# Mutating an antibody Fv against a DUF7693 protein

Target, a DUF7693 domain-containing protein from Gammaproteobacteria: MPCVSSREAWQCLRDAALGILALDIVARLPDGQIEVHVDGWSLSLLLDGEGLACCTGCQSPDGRQADLEQWHRYGTNPVDHLSIWERDRIEQLLKPIPIPL

Starting antibody Fv: VH: QVQLKESGPGLVAPSQSLSITCTVSGFSLTDYWIHWVRQPPGKGLEWLGMMLETGSTGYNSALKSRLSISKDNSKSQVFLKMNSLQTDDTAMYYCASEYKDSGIGMDYWGQGTSVTVSS VL: DIVMTQSPSSLAMSVGQKVTMNCKSSQSLFSYRVNKNFLAWYQQKPGQSPKLLIYFASTRESGVPDRFIGSGSGTDFTLTISSVEAEDLADYFCQQNFPAPRTFGGGTKVEIK

Structure prediction before any mutation:
């Protein structure tokens, strides 16, 4: 398979939400995208005013990639497969850590 | 009817490995998560790890270098392996089920199997 | 890891008395999206395996008597036995049950005088 399926990316995010894998924030972009690493995966997550909106792209540990165009062709976004609890947990993990005074 | 049963070695020498099998019936391992929990004599419960329906596994942070969980869906079995046992690993070892993504917790438990680590 | 702290560690009551025990988590267990707390209570009678009593902080598992009442939210939770019976002699454990590692409280031992 030359690209990452929506299910593979979903399983990665779900394992992070459940605490199976650690999620490390790499970058926060001005457009609301947050780049994260999960067990050698790289994922870009879009937050908007309603919370976690979608995963805009990813790269697997073996170098395979996918983005919105590829997932649109084959179905729904990986974020759409998360349960309500799992989505809430991802949003909690993406919140900024308070800065000490 | 839902049942879980643990089967283990009973007695293990220090520095050796522990292997315990959880055999389940009344549900499918493609729908349920299996947790491992231990309880030293007279003490509280300690979560060891879990096996998701997908095959993904999670572990207790302090123990994860010594733990491995695997399963065989067709045999309805989940396996716990723990390396480098010491006397303070003496405990009752339980497996317990949770319906995937339910948030309910561990609704069915096995009877437990006693493991003693001693020369 | 989310630390779960229970109090008291033990208590003794006469049949018919009200039993109250507390559980505190180091982080909030509340989910805004579903308006629920990811907190369970387990009962372990002497010589037996743990048994799920309550999930989502206040929902009784099937077959659990009405006298078992879970309450609280966020970081502070309570299990109440409204009128304790002899068969309620047990250890009671709380557990946060969403993110791994799924941590337990240290337990509360309930004895009958």

The site spans two helical stretches of the target. One carries Gln11, Arg14, Asp15 and Leu18 and leads into a loop at Gly19 and Ile20. The other displays Trp85 among the charged Glu86, Asp88, Arg89 and Glu91.

Antibody residues are marked heavy or light and numbered sequentially along each chain; unmarked residues belong to the target. The template is the best design so far, initially the starting Fv. All structures and effects on binding are computed from models of the interface, and none is measured.

## Design 1

Heavy tryptophan 33 to phenylalanine, heavy glycine 103 to arginine, light arginine 33 to lysine and light phenylalanine 98 to tyrosine appear, in the model, to boost binding.

Heavy Arg103 in CDR-H3 packs against Trp85, where glycine made no lasting contact. Light Lys33 in CDR-L1 keeps the Glu91 salt bridge without sitting near the like-charged Arg87. Light Tyr98 in CDR-L3 adds a hydrogen bond to Gln92, while heavy Phe33 in CDR-H1 leaves Leu18 and just grazes Arg14. Added packing and reduced repulsion may both contribute. All four mutations enter the template.

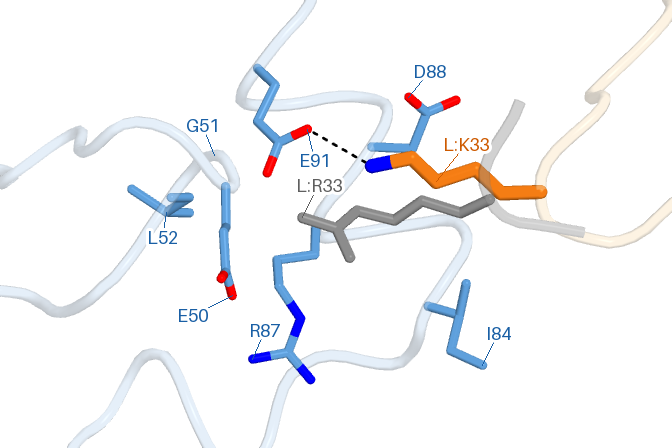
Light arginine 33 to lysine near Arg87, Asp88 and Glu91, with the old side chain gray, the new one orange and target residues blue. Dashes in these pictures mark polar contacts in a single prediction; the description keeps to bonds found in a majority of the models.

## Design 2

With heavy lysine 100 to tyrosine and light valine 34 to leucine, predicted binding deteriorates against the template.

Heavy Tyr100 in CDR-H3 only brushes Arg14, and light Leu34 in CDR-L1 covers Ile84 and Trp85 as valine did. The larger side chains gain little, and heavy Thr54 loses its packing on Gln11. Neither mutation is kept.

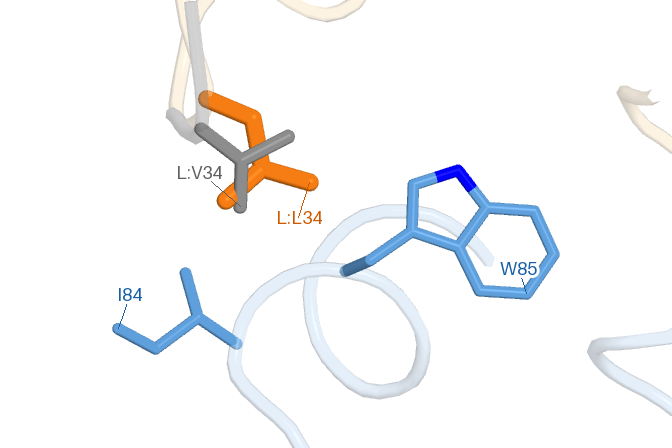
Light valine 34 to leucine beside Ile84 and Trp85.

## Design 3

A design combining heavy glutamate 53 to aspartate, light valine 34 to leucine and light arginine 102 to tyrosine is predicted to bind better than the template.

The shorter heavy Asp53 in CDR-H2 preserves the Arg14 salt bridge, and light Leu34 now also reaches Asp88. Light 102 in CDR-L3 has no stable target contact either way. Elsewhere, heavy Phe33 packs on Leu18, and light Lys36 and the heavy Asp101 backbone engage Trp85, though the Gln92 hydrogen bond goes. Leucine was also in design 2, so the accompanying mutations evidently matter. This becomes the template.

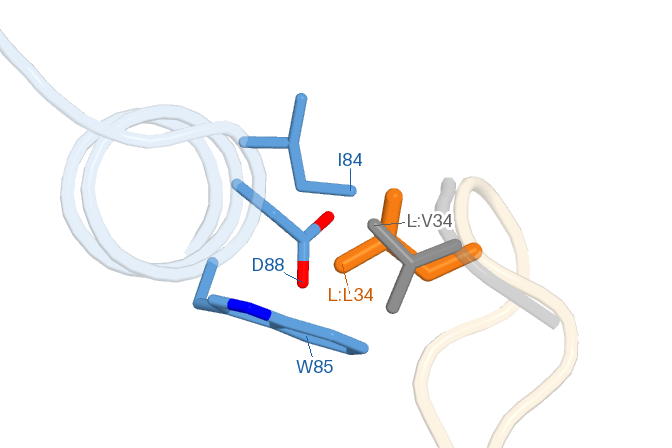
Light valine 34 to leucine with Ile84, Trp85 and Asp88, the old binder overlaid on the new pose.

## Design 4

Heavy phenylalanine 33 to arginine, light tyrosine 98 to arginine and light proline 99 to glutamate: a far worse binder, by prediction.

No reliable pose emerges. In the template, all three residues pack on Leu18, with light Tyr98 and Pro99 also against Arg89. Surrounding a hydrophobic leucine with charges is probably costly. The template stands.

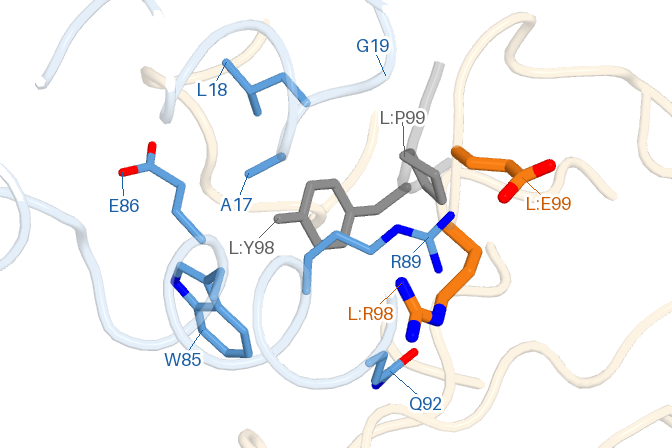
Light tyrosine 98 to arginine and proline 99 to glutamate, overlaid on the earlier pose near Leu18, Trp85 and Arg89.

## Design 5

With heavy serine 56 to threonine and heavy serine 102 to aspartate, interaction with the target is expected to be disfavoured.

Heavy Thr56 in CDR-H2 retains the hydrogen bonds to Gln11 and Asp15 and adds packing on Asp15. Heavy Asp102 in CDR-H3 skims Trp85, like the serine. These contacts do not explain the decline, and both mutations are dropped.

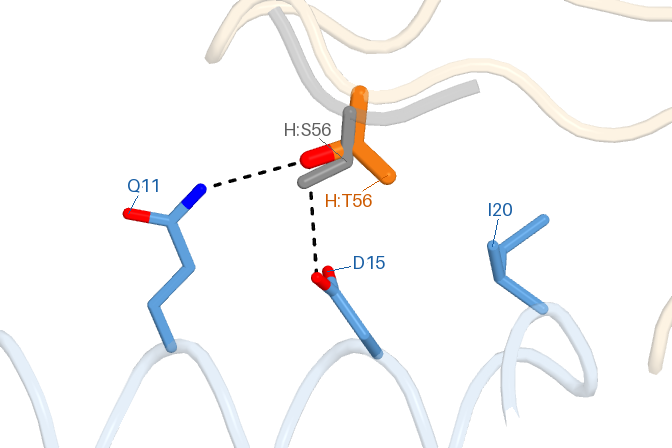
Heavy serine 56 to threonine beside Gln11 and Asp15.

## Design 6

Heavy arginine 103 to leucine with light leucine 34 to tyrosine gives a large loss in computed affinity.

Both original residues lie against Trp85, and the variant cannot be placed with confidence. Leucine lacks arginine's reach and the flat, charged group that suits an indole ring, while tyrosine may crowd Ile84 and Asp88. Either could be responsible; neither is retained.

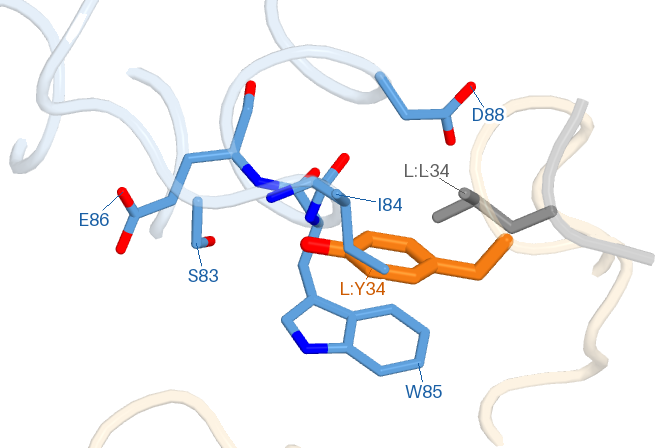
Light leucine 34 to tyrosine, overlaid on the earlier pose near Ile84, Trp85 and Asp88.

## Design 7

In the model, heavy serine 56 to glycine and light phenylalanine 38 to isoleucine appear to compromise binding severely.

Glycine removes the hydroxyl available to Gln11 and Asp15, and isoleucine removes a CDR-L1 ring that packs on Trp85. Weakening the hold on both helices may be why no convincing pose remains. The template is unchanged.

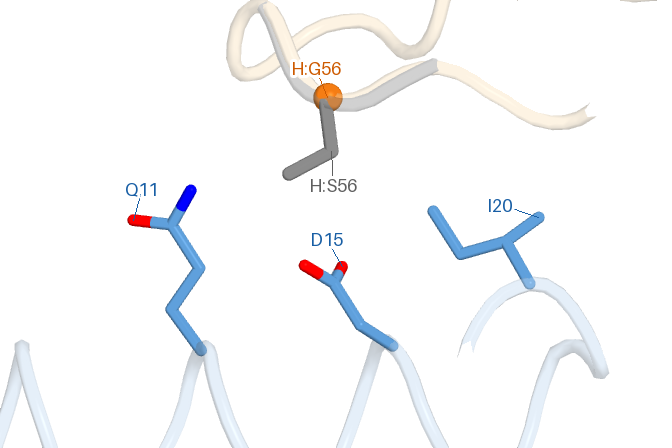
Heavy serine 56 to glycine, overlaid on the earlier pose near Gln11 and Asp15.

## Design 8

After heavy threonine 54 to phenylalanine, heavy serine 56 to proline and light serine 31 to arginine, predicted binding falls far below the template's.

The pose is uncertain. Previously, heavy Thr54 in CDR-H2 packed on Trp10 and Gln11, heavy Ser56 hydrogen-bonded to Gln11 and Asp15, and light Ser31 in CDR-L1 hydrogen-bonded to Asp88. The replacements may be too bulky or rigid for these close polar contacts. All are discarded.

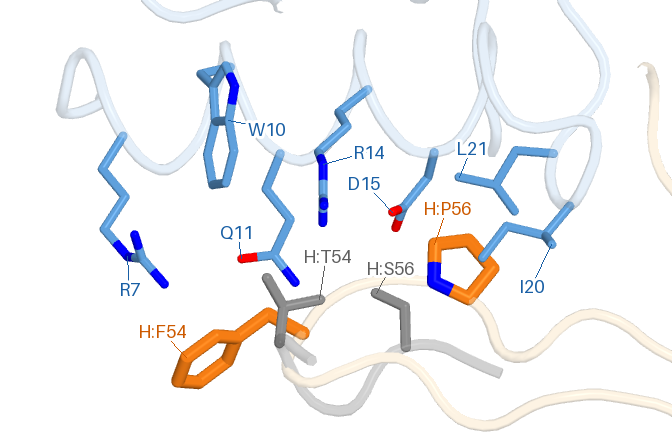
Heavy threonine 54 to phenylalanine and serine 56 to proline, overlaid on the earlier pose near Trp10, Gln11 and Asp15.

## Design 9

A design with heavy methionine 50 to isoleucine, heavy threonine 54 to tyrosine, heavy arginine 103 to tryptophan and light lysine 36 to tyrosine is modelled to bind far worse than the template.

Heavy Met50 in CDR-H2 had only brushed Ile20. The other mutations put large rings where the template meets Trp10, Gln11 and Trp85. Crowding is plausible, but there is no dependable pose to check it against. None carries forward.

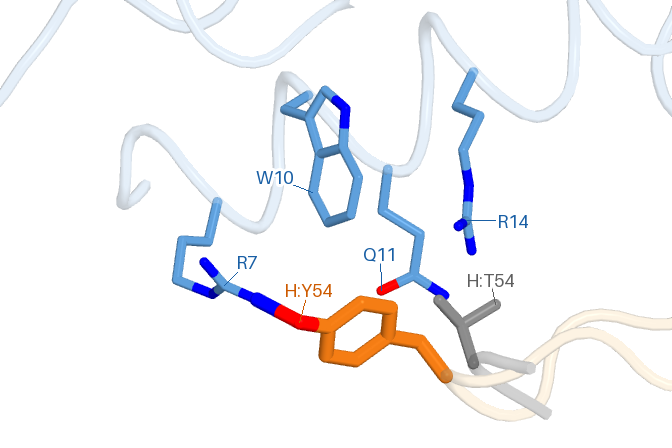
Heavy threonine 54 to tyrosine near Trp10, Gln11 and Arg14.

## Design 10

Light lysine 36 to arginine, light tyrosine 98 to arginine and light proline 99 to glutamate: a much worse predicted binder.

Light Glu99 forms a salt bridge with Arg89, but light Arg98 brings a like charge beside that same residue. Their former packing on Leu18 and Trp85 disappears, and light Arg36 in CDR-L1 loses Trp85 too. The new salt bridge apparently cannot repay these losses, so the template stays.

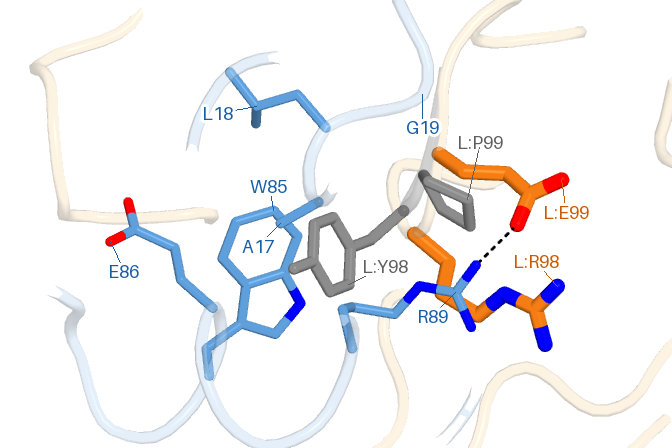
Light tyrosine 98 to arginine and proline 99 to glutamate near Leu18, Trp85 and Arg89.

## Design 11

With heavy phenylalanine 33 to tryptophan, heavy threonine 57 to tryptophan and light proline 101 to threonine, the modelled interaction is strongly disfavoured.

No trustworthy pose results. Heavy Phe33 had packed on Arg14 and Leu18, while heavy Thr57 (CDR-H2) and light Pro101 (CDR-L3) only grazed Ile20 and Gly19. The starting Fv accommodated heavy Trp33, so bulk at heavy 57 or a loosened CDR-L3 may matter more. The mutations are set aside.

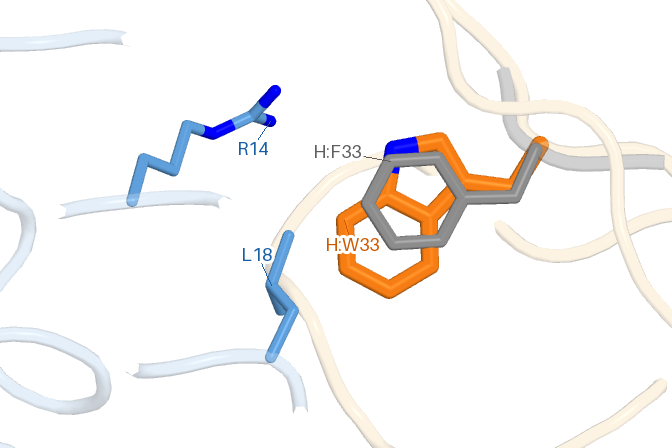
Heavy phenylalanine 33 to tryptophan, overlaid on the earlier pose near Arg14 and Leu18.

## Design 12

Light phenylalanine 30 to leucine with light phenylalanine 56 to asparagine gives a gain in computed affinity.

Light Leu30 in CDR-L1 hardly touches Gln92, and light Asn56 in CDR-L2 gives up packing on Trp85. The new contacts come from light Tyr32, which packs on Glu91 and Gln92 and hydrogen-bonds through its backbone to Asp88. Light Ser31 releases Asp88, and light Tyr98 stops packing on Trp85. The benefit may be indirect, with CDR-L1 settling differently along the helix. Both mutations join the template.

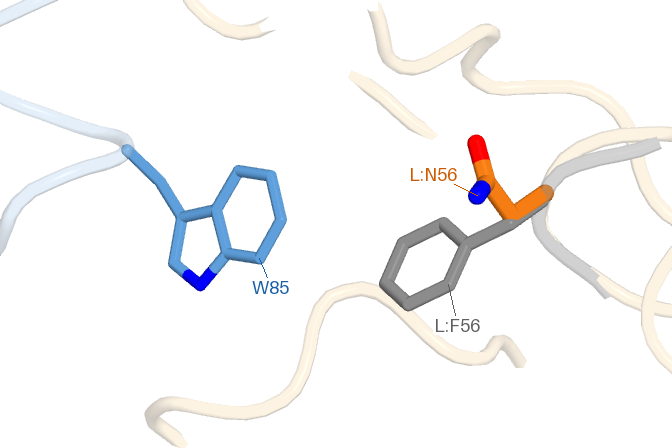
Light phenylalanine 56 to asparagine near Trp85.

## Design 13

By prediction, heavy arginine 103 to glutamate and light leucine 34 to valine appear to weaken binding sharply.

Heavy Glu103 still packs on Trp85 and even hydrogen-bonds to it, but sits near the like-charged Glu86. Light Val34 contacts Ile84 in place of Trp85 and Asp88. Heavy Phe33 also loses Leu18, and heavy Ser56 loses Gln11. Repulsion and poorer coverage of Trp85 are likely contributors. The template is retained.

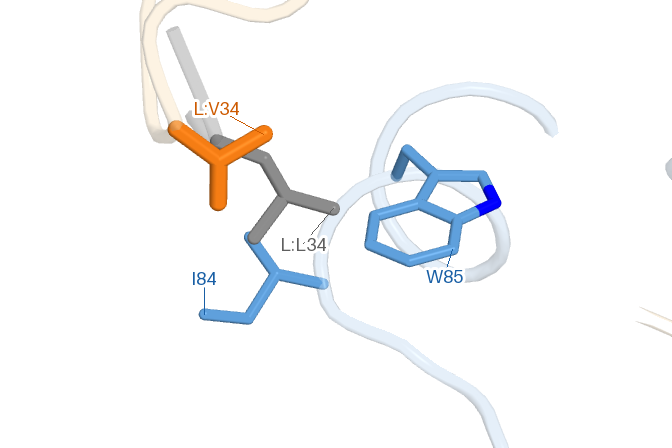
Light leucine 34 to valine with Ile84 and Trp85, the old binder overlaid on the new pose.

## Design 14

With heavy aspartate 101 to proline, heavy serine 102 to asparagine, heavy arginine 103 to lysine and light tyrosine 98 to valine, predicted binding deteriorates steeply.

The model finds no settled pose. Proline lacks an amide hydrogen and restricts the CDR-H3 backbone where it hydrogen-bonds to Trp85. Valine cannot reproduce light Tyr98's hydrogen bonds to the Ala17 and Trp85 backbones, and offers less surface to Leu18 and Arg89. The causes cannot be separated, and nothing is kept.

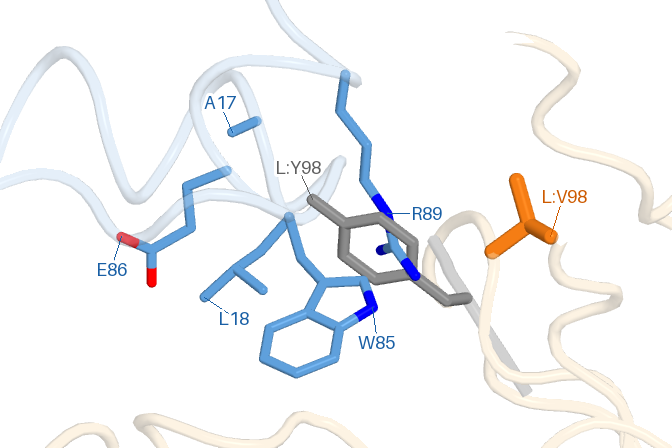
Light tyrosine 98 to valine near Ala17, Leu18, Trp85 and Arg89.

## Design 15

Relative to the template, heavy serine 102 to glycine with light alanine 100 to lysine is expected to bind far worse.

Light Lys100 in CDR-L3 packs on Gly19 but loses alanine's backbone-to-backbone hydrogen bond with Leu18. Heavy Gly102 makes no stable contact, and heavy Asp101 and light Tyr98 both lose their hydrogen bonds to Trp85. A longer side chain and a more flexible CDR-H3 may disturb the loops' alignment. Neither is adopted.

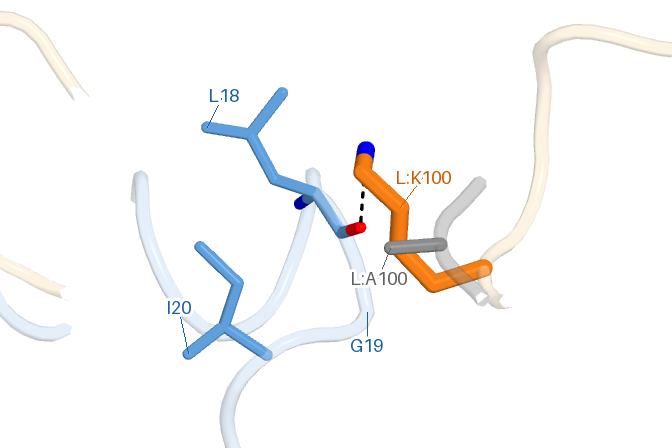
Light alanine 100 to lysine near Leu18, Gly19 and Ile20.

## The final design

Design 12 is the best overall, predicted to bind far better than the start, with a confidently modelled interface. It accumulates the mutations of designs 1, 3 and 12.

Final sequence: VH: QVQLKESGPGLVAPSQSLSITCTVSGFSLTDYFIHWVRQPPGKGLEWLGMMLDTGSTGYNSALKSRLSISKDNSKSQVFLKMNSLQTDDTAMYYCASEYKDSRIGMDYWGQGTSVTVSS VL: DIVMTQSPSSLAMSVGQKVTMNCKSSQSLLSYKLNKNFLAWYQQKPGQSPKLLIYNASTRESGVPDRFIGSGSGTDFTLTISSVEAEDLADYFCQQNYPAPYTFGGGTKVEIK

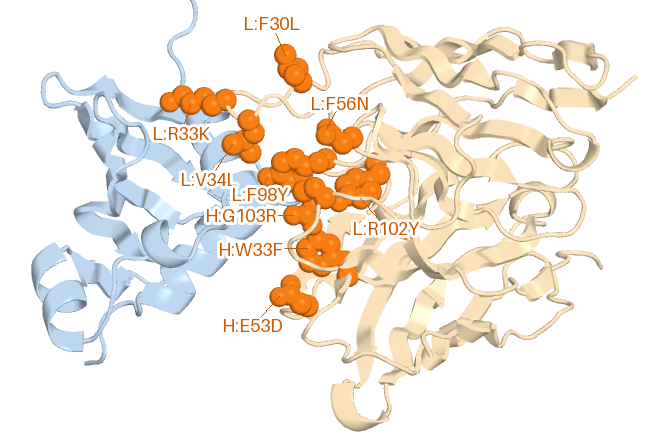
The final complex, with the target pale blue, the binder pale orange and side chains that differ from the start as orange spheres.

## What this target wants

The predictions favour an interface built around Trp85 and Leu18, though no mutation was tested alone. Trp85 is covered by heavy Arg103 and light Leu34, Lys36 and Phe38, a mix of long cationic and hydrophobic side chains. Leu18 takes hydrophobic packing from heavy Phe33, heavy Leu52 and light Tyr98, whose hydroxyl suits the nearby target backbone. Light Pro99 rests on Arg89, and light Ala100 and heavy Asp101 supply backbone hydrogen bonds.

Around this core, the models favour an acid at heavy 53 for Arg14, small hydroxyl-bearing residues at heavy 54 and 56, lysine at light 33 for Glu91, and light Tyr32 lying along the helix. They argue against charges at light 98 and 99, an acid at heavy 103 near Glu86, large rings at heavy 54 or light 34, and changes that disturb the backbone hydrogen bonds of CDR-H3 and CDR-L3.